Engineer: The target is the type IV pilus assembly protein PilP from Rhodobacterales: MAESQTPKNVADTATIRAEIDLRRLSLLGVMGTEENPSALLRLPSGETAKVEPGTQVGRQVVAAIDDRGLALADHTGRTTWIQMPETRRGS

The starting nanobody, numbered sequentially along its chain, is: QVQLVESGGGSVQAGGSLRLSCAASGSTSSIKTMAWFRQAPGKGREGVAVIGSTPLYADAVKGRFTISQDNAKNTLYLQMNSLKPEDTAMYYCAATHHRLTFPNQIYPGLFAYWGQGTQVTVSS

Folding the sequences together gives this model.
């Protein structure tokens, strides 16, 4: 994890309500415990946000976090998984 | 692969009870979370209950429905008491490999395996 990307200027549980392009989100890391997981996202703006299950991200909500990734769900229940990048690209 | 088979559906009068069962087979050791969903005509599939580390229930069924699971035997149950006509729906068992920490809602897109469903009909 390069700069650890702990967000200095974003609250660690802030609700992110602006509509955002989910294809431009990236998952920087997963942290916390299995019972209280959290994740670090890079938003399309370039900002880093700390999120947990229940946090709103655009019009989506964080529906799950595990050691491999984070799921976002919309109001219809459709989910999009965002995976941790592999440490070896292209492998 | 995981296969899920529901049973126990049927018709009852309002106020009655039913117990649904879901038998899981196949590669079941990889299942981390199981749940019950339901779908009424003209509506989307909605979460009813999830067994996980702490059971979670939809508000509409709290106090009336109880989710349970035999110890490592891969059978999930839903005890449904004080049934109402609004509970009429096709009930589905679902399973996922993900360990989930749920907010207030149970999202169907998190579940990879689904049964065929069992119909529950509650008449006035």
């Amino acid at each position: 994890m390069a700069e650890s990307q702990t967000p200095k200027n974003v609250a660690d549980t802030a609700t992110i309500r602006a509509e955002i392009d989910l294809r431009r989100l990236s998952l920087l890391g997963v942290m916390g415990t299995e019972e209280n997981p959290s994740a670090l996202l890079r938003l399309p703006s370039g900002e880093t946000a700390k999120v947990e299950p229940g946090t709103q991200v655009g019009r989506q909500v964080v529906a799950a976090i595990d050691d491999r990734g984070l799921a976002l769900a919309d109001h219809t229940g459709r989910t999009t998984w965002i995976q941790m990048p592999e440490t070896r690209r292209g492998s | 692969q995981v296969q899920l088979v529901e049973s126990g559906g049927g018709s009852v009068q309002a106020g009655g009870s039913l117990r649904l069962s879901c038998a899981a087979s196949g590669s079941t050791s990889s299942i981390k979370t199981m749940a019950w969903f339901r779908q009424a005509p003209g509506k989307g599939r909605e979460g009813v209950a999830v067994i996980g580390s702490t059971p979670l229930y939809a508000d509409a069924v709290k106090g009336r429905f109880t989710i349970s699971q035999d110890n490592a035997k891969n059978t999930l149950y839903l005890q449904m008491n004080s049934l109402k006509p609004e509970d009429t729906a096709m009930y589905y068992c679902a399973a996922t490999h993900h360990r989930l920490t749920f907010p207030n809602q149970i999202y169907p897109g998190l579940f990879a395996y689904w049964g065929q469903g069992t119909q529950v009909t509650v008449s006035s």

Analyst: The structures, and every verdict on whether an edit helps or hurts binding, are computed rather than measured.

Engineer: The starting design has no reliable pose, so its CDR3 residues Thr101 and Gly109 have no assignable contacts. Does Thr101Val + Gly109Asp give the target a stronger partner?

Analyst: Yes, a stronger one is predicted, and it becomes the current lead. Val101 rests against target Pro37 and Pro53, while Asp109 lies against target Thr79 and hydrogen-bonds to its backbone. A nonpolar side chain plausibly suits the proline rings, but either edit could be responsible.

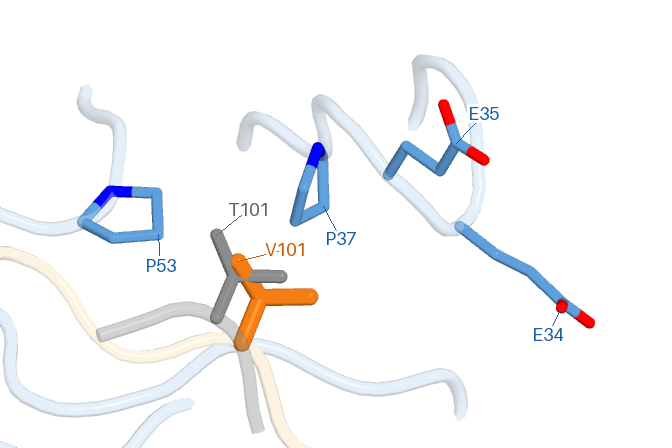
Thr101Val near target Pro37 and Pro53, with the old side chain gray, the new one orange and target residues blue. In every panel, a dashed line is a polar contact in that particular model; the description keeps to bonds found in a majority of the models.

Engineer: In CDR3, His98 hydrogen-bonds to target Asp66 and touches Trp81, Val101 meets the two prolines, and Pro103 touches target Pro53, Gly54 and Ala63. If I introduce His98Leu + Val101Tyr + Pro103Met, does binding go down?

Analyst: Yes, predicted binding drops sharply, leaving no dependable pose. Leucine cannot make histidine's hydrogen bond and the other two edits add bulk, but their effects cannot be separated.

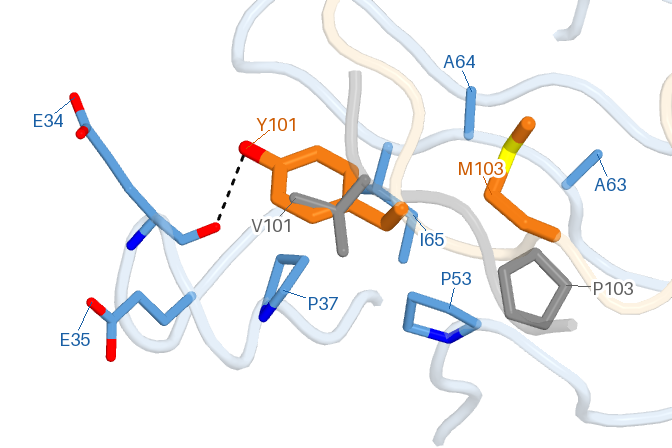
Val101Tyr and Pro103Met near target Pro37, Pro53 and Ala63.

Engineer: Would Val101Ile alone, at that same proline contact, give me a better binder?

Analyst: No, a much worse one is predicted, with no settled pose. The contacts don't explain why one extra carbon costs so much in this lead.

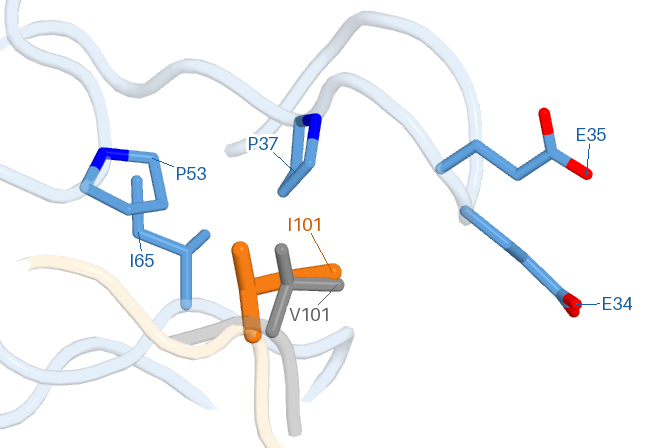
Val101Ile laid onto the lead's pose, near target Pro37 and Pro53.

Engineer: CDR3's Arg99 lies against target Glu34 in a salt bridge, and its backbone hydrogen-bonds to target Asp66. Which way does Arg99Leu shift affinity?

Analyst: Steeply downward in the prediction, and the pose becomes uncertain. Leucine keeps the backbone but has no charge, so losing the salt bridge is a likely cause.

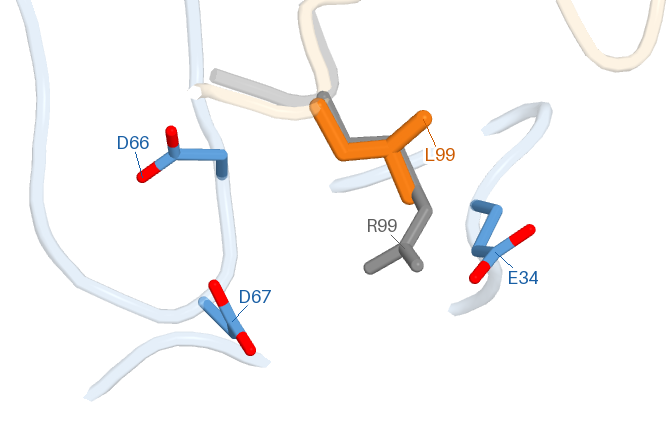
Arg99Leu near target Glu34 and Asp66.

Engineer: Does Arg99Lys + Val101Trp + Asp109Tyr make a stronger partner? Those positions meet target Glu34, the prolines and Thr79, respectively.

Analyst: No, a far weaker one is expected, without a credible pose. Lysine keeps the positive charge, but two large aromatics arrive with it, so this doesn't show whether it can replace arginine.

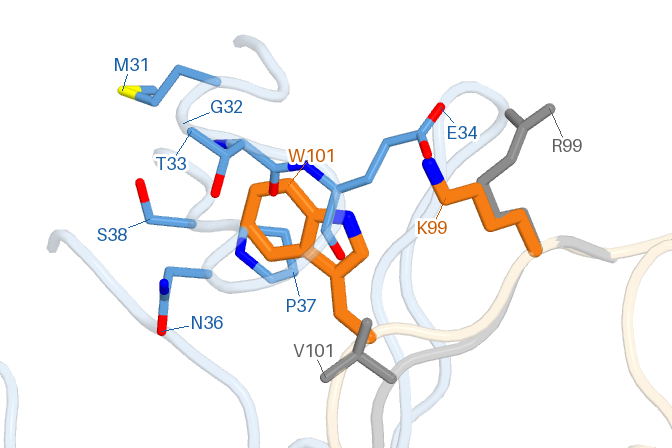
Val101Trp and Arg99Lys laid onto the lead's pose, near target Glu34 and Pro37.

Engineer: If I introduce Arg99Leu + Asp109Asn, at the contacts with target Glu34 and Thr79, does binding fall?

Analyst: Yes, modelled binding falls heavily and no clear pose emerges. Arg99Leu does that alone, so all we learn of Asn109 is that it doesn't compensate.

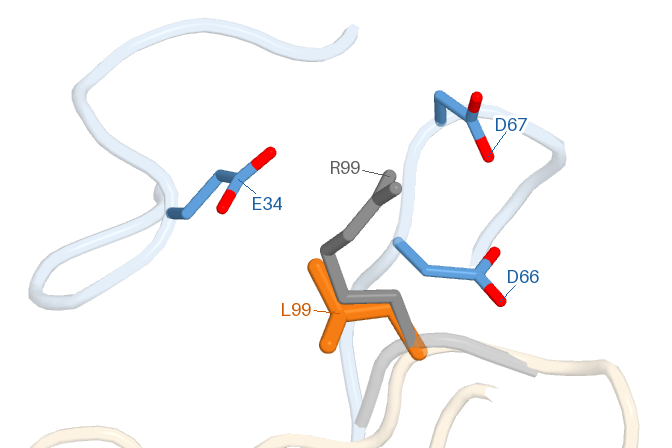
Arg99Leu laid onto the lead's pose, near target Glu34 and Asp66.

Engineer: Leu110 in CDR3 sits against target Thr79 and Trp81. Would ordering Leu110Tyr get me a better binder?

Analyst: No, a much worse one is predicted, with no trustworthy placement. A rigid ring carrying a hydroxyl may not fit where leucine does.

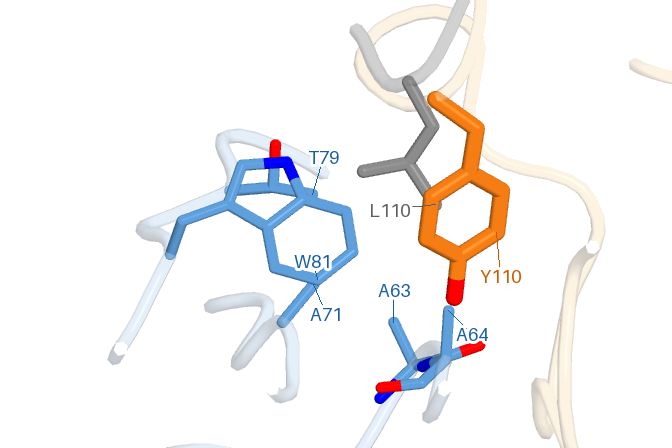
Leu110Tyr laid onto the lead's pose, near target Thr79 and Trp81.

Engineer: Predict how affinity shifts with His98Trp, where histidine meets target Asp66 and Trp81.

Analyst: Computed affinity drops a long way, and the pose is unresolved. Tryptophan can still donate a hydrogen bond, but its larger ring may not fit in the same geometry.

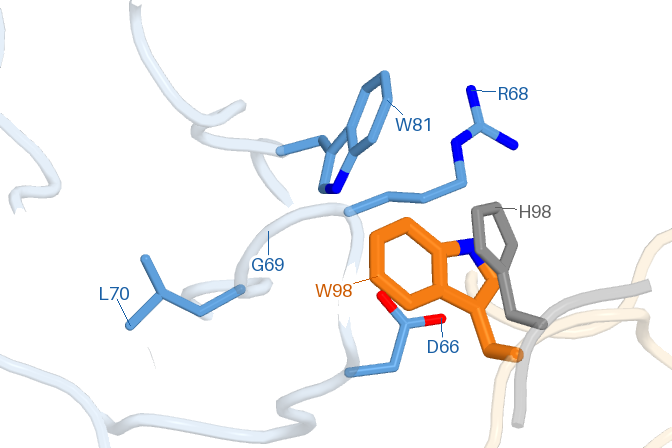
His98Trp near target Asp66, Arg68 and Trp81.

Engineer: CDR3's Tyr107 covers target Ala63, Ala73, Gly77 and Thr79. Does Tyr107Lys give a stronger partner?

Analyst: No, a far weaker one is predicted, lacking a reliable pose. These small residues probably offer a shallow surface that suits a broad ring, with no acid among them to pair with lysine.

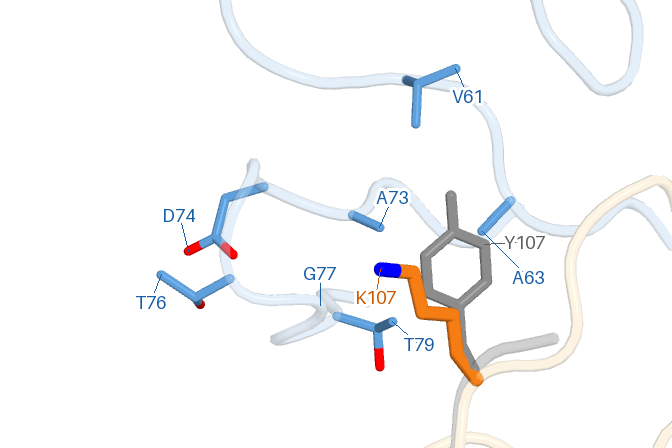
Tyr107Lys laid onto the lead's pose, near target Ala63, Ala73 and Gly77.

Engineer: Pro103 leans on target Pro53, Gly54 and Ala63. If I introduce Pro103Gly, does binding go down?

Analyst: No, predicted binding rises greatly, and this becomes the current lead. Gly103 only grazes those residues, and His98 loses target Asp66 and Trp81. However, binder Phe102 now reaches target Ala64, and Leu110 reaches target Ala71. Removing the rigid proline probably lets the loop settle better against the target's strands.

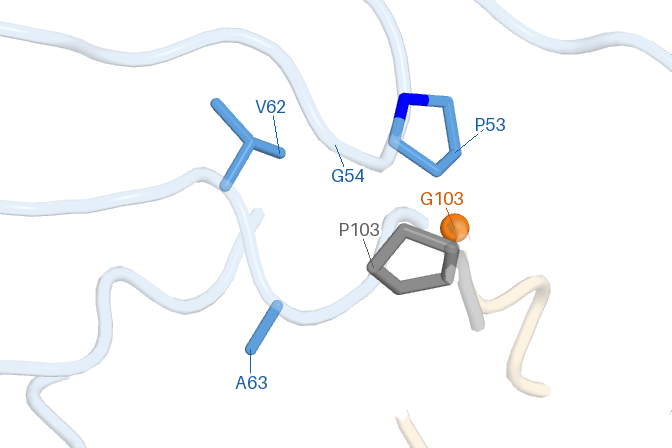
Pro103Gly near target Pro53, Gly54 and Ala63.

Engineer: In this lead, CDR2's Ser53 hydrogen-bonds to target Glu35. In CDR3, Leu100 touches target Ala64, Asp66 and Trp81, and Tyr107 covers target Ala63, Ala73 and Gly77. Would Ser53Asp + Leu100Gly + Tyr107His be a better binder?

Analyst: No, it is expected to be much worse, with no convincing pose. Aspartate could repel the glutamate, glycine removes a nonpolar side chain, and histidine covers less than tyrosine. Any of these could contribute.

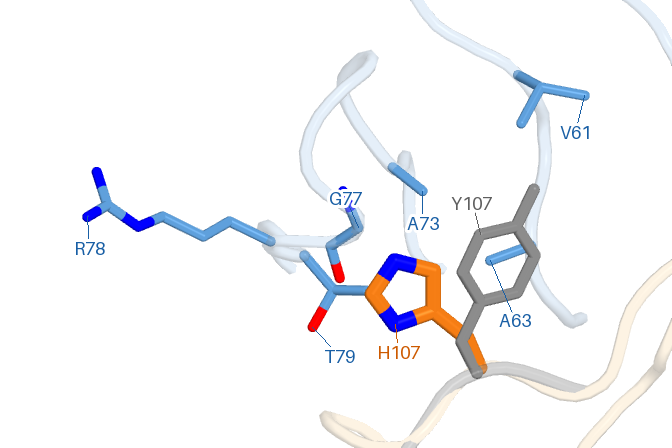
Tyr107His laid onto the lead's pose, near target Ala63, Ala73 and Gly77.

Engineer: Asp109 now hydrogen-bonds to both the side chain and backbone of target Thr79. With Ser53 and Leu100 placed as before, which way does Ser53Asn + Leu100Val + Asp109Thr move affinity?

Analyst: Sharply downward in the model, though a pose survives. Asn53 keeps the bond to target Glu35, but Val100 touches only Ala64, and Thr109 keeps only the side-chain bond to Thr79. His98 swaps target Arg68 for Asp66, and Val101 loses a backbone-to-backbone hydrogen bond with target Ile65. The altered side chains may seat CDR3 less well.

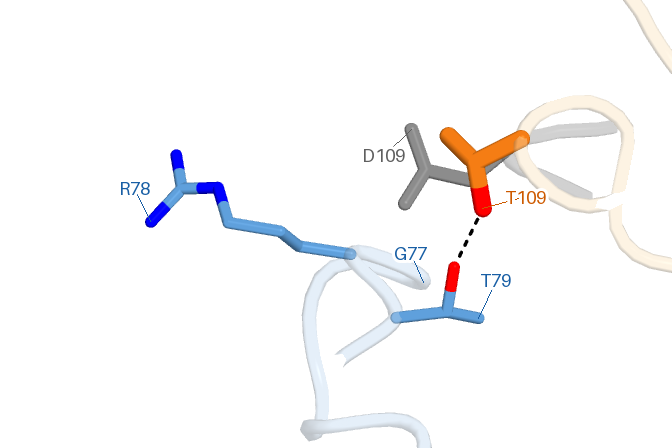
Asp109Thr near target Gly77, Arg78 and Thr79.

Engineer: Pro55 in CDR2 and Thr96 in CDR3 make no consistent target contact, and CDR3's Gln105 just brushes target Ala63. Does Pro55Thr + Thr96Ser + Gln105Lys give a stronger partner?

Analyst: Yes, a stronger one is predicted, and it becomes the current lead. The new residues make no more contact than the old, but binder Thr54 now rests on target Glu35. Replacing the neighboring proline may relax CDR2, though no edit is isolated.

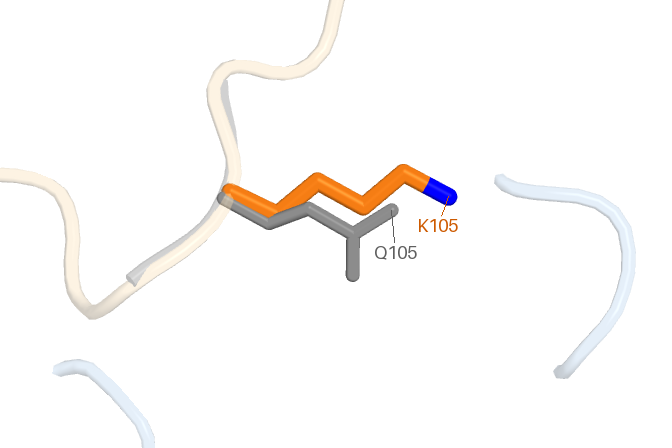
Gln105Lys, with no target residue close enough to be drawn.

Engineer: Val101 touches target Pro37 and bonds to Ile65's backbone. Gly103 skims target Pro53, Gly54 and Ala63, and Lys105 skims Ala63. If I introduce Val101Thr + Gly103Pro + Lys105Gln, does binding go down?

Analyst: Yes, predicted binding drops severely. Thr101 keeps Pro37 but loses the backbone bond, Pro103 presses on Pro53 and Gly54, and Gln105 has no lasting contact. His98 regains target Trp81, but Leu100 and Phe102 lose target Ala64, and Leu110 loses Ala71. This fits proline hindering the loop, although three edits are reversed together.

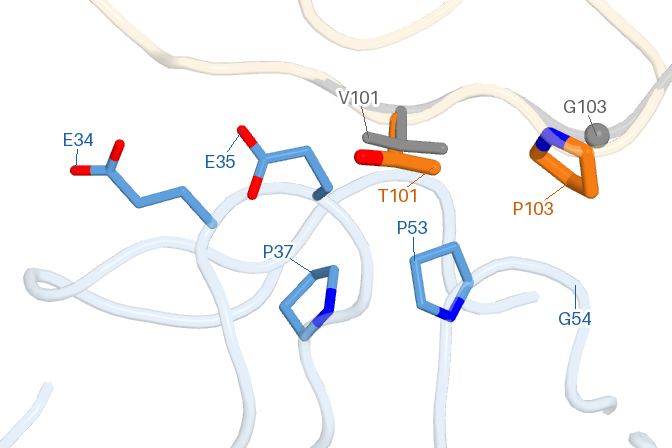
Val101Thr and Gly103Pro near target Pro37, Pro53 and Gly54, with the old binder laid onto the new pose.

Engineer: Phe102 touches target Ala64, Gly103 makes only glancing contact, and Tyr107 covers its patch of small residues. Would Phe102Tyr + Gly103Ser + Tyr107Lys be a better binder?

Analyst: No, a far worse one is predicted, with no firm pose. Tyr107Lys alone has that effect on an earlier lead, so the two added hydroxyls can't be judged.

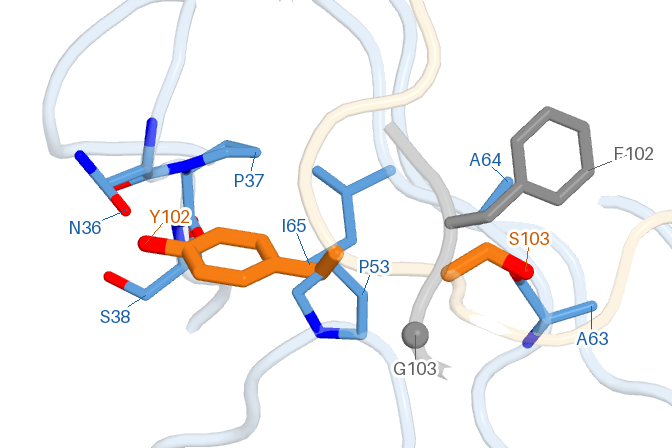
Phe102Tyr and Gly103Ser laid onto the lead's pose, near target Pro53, Ala63 and Ala64.

Engineer: Predict the shift for Arg99Ser + Tyr107Arg, at the salt bridge to target Glu34 and the patch around target Ala73.

Analyst: Expected affinity falls steeply, and the pose is lost. Serine cannot form the salt bridge, and arginine brings charge to a largely nonpolar patch. Both explanations agree with the single edits at these positions.

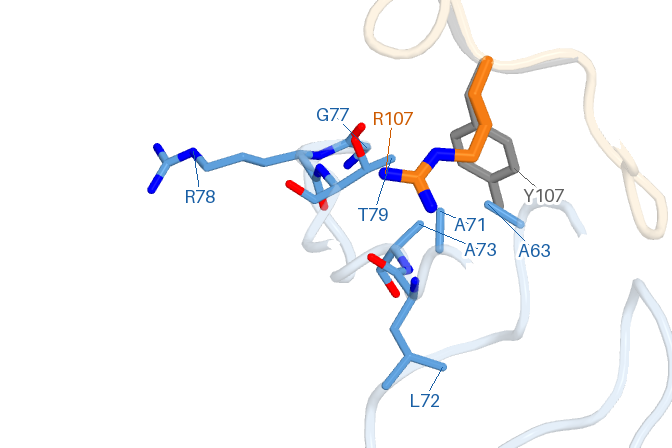
Tyr107Arg laid onto the lead's pose, near target Ala63, Ala73 and Gly77.

Engineer: Leu100 now sits against target Ala64 and Trp81. Does Leu100Lys give a stronger partner?

Analyst: No, the prediction is far weaker, with no dependable pose. Even with target Asp66 nearby, this spot seems to need leucine's nonpolar bulk more than a positive charge.

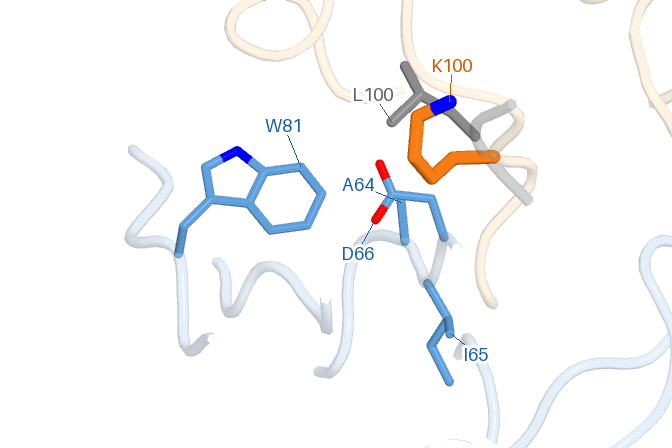
Leu100Lys laid onto the lead's pose, near target Ala64, Asp66 and Trp81.

Engineer: Thr54 rests on target Glu35, and Val101 meets target Pro37 and Ile65. With Thr54Asn + Val101Leu, does binding go down?

Analyst: Yes, modelled binding drops. Asn54 leaves Glu35 and only brushes target Glu34. Leu101 keeps valine's contacts and adds Glu34, but Leu100 loses target Ala64. Either the lost CDR2 contact or a nudge to CDR3 could be the cause.

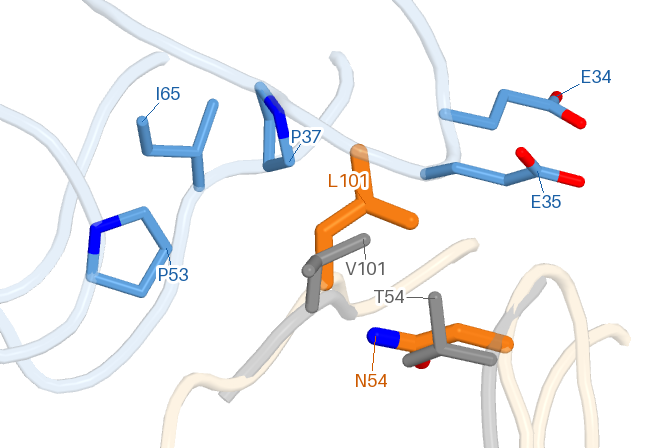
Val101Leu and Thr54Asn near target Glu34, Glu35 and Pro37.

Engineer: Ser53 now only skims target Glu34 and Glu35, Val101 is as before, and Asp109 holds target Thr79. Would Ser53Arg + Val101Ile + Asp109Asn give me a better binder?

Analyst: No, a roughly equivalent one is predicted, so the current lead stays. Arg53 touches both glutamates and forms a salt bridge with Glu34. Ile101 keeps valine's contacts and adds target Pro53, while Asn109 loses the bonds to Thr79. His98 trades its hydrogen bond to target Arg68 for one to Asp67 and touches Asp66, and Leu100 loses target Ala64. Gains and losses may cancel, and isoleucine's effect at 101 seems to depend on the surrounding sequence.

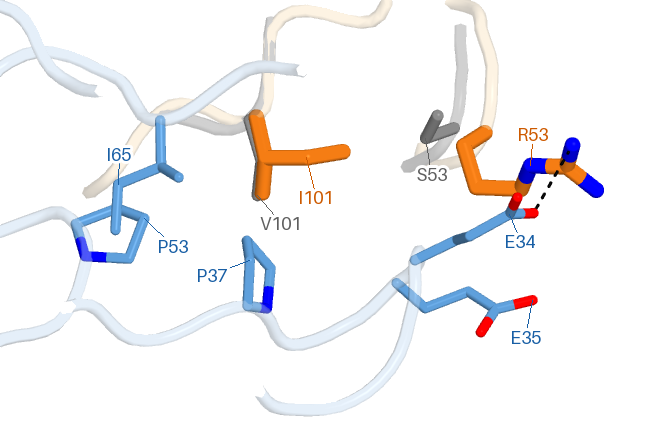
Val101Ile and Ser53Arg near target Glu34, Glu35, Pro37 and Pro53.

Engineer: Which design is best overall, and what does this target want?

Analyst: The best carries Pro55Thr + Thr96Ser + Thr101Val + Pro103Gly + Gln105Lys + Gly109Asp. It has a confidently modelled interface and is predicted to bind far better than the start: QVQLVESGGGSVQAGGSLRLSCAASGSTSSIKTMAWFRQAPGKGREGVAVIGSTTLYADAVKGRFTISQDNAKNTLYLQMNSLKPEDTAMYYCAASHHRLVFGNKIYPDLFAYWGQGTQVTVSS

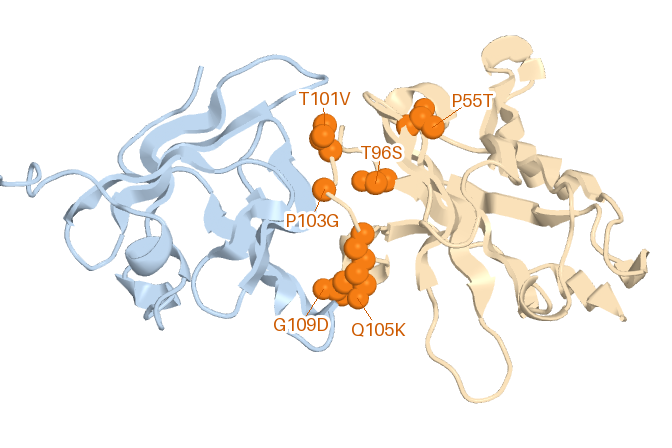
The final complex, with the target pale blue, the binder pale orange and side chains that differ from the start as orange spheres.

The predictions favor an interface carried by CDR3, with nonpolar side chains against the target's strands. Leu100 meets target Ala64 and Trp81, Phe102 meets Ala64, and Leu110 meets Ala71, Thr79 and Trp81. Tyr107 supplies a broad ring over target Ala63, Ala73 and Gly77. Compact Val101 touches target Pro37 and pairs its backbone with Ile65, while flexible Gly103 appears to let the loop settle.

The favored polar contacts are positive Arg99 with target Glu34, His98 hydrogen-bonding to Arg68, and Asp109 accepting hydrogen bonds from Thr79. CDR2 adds Thr54 against target Glu35.

The predictions argue against proline at binder position 103, losing the charge at 99, placing a positive charge at 100 or 107, and putting larger aromatics at 98 or 110. Aromatics at 101 also look unpromising, though they appear only alongside other edits.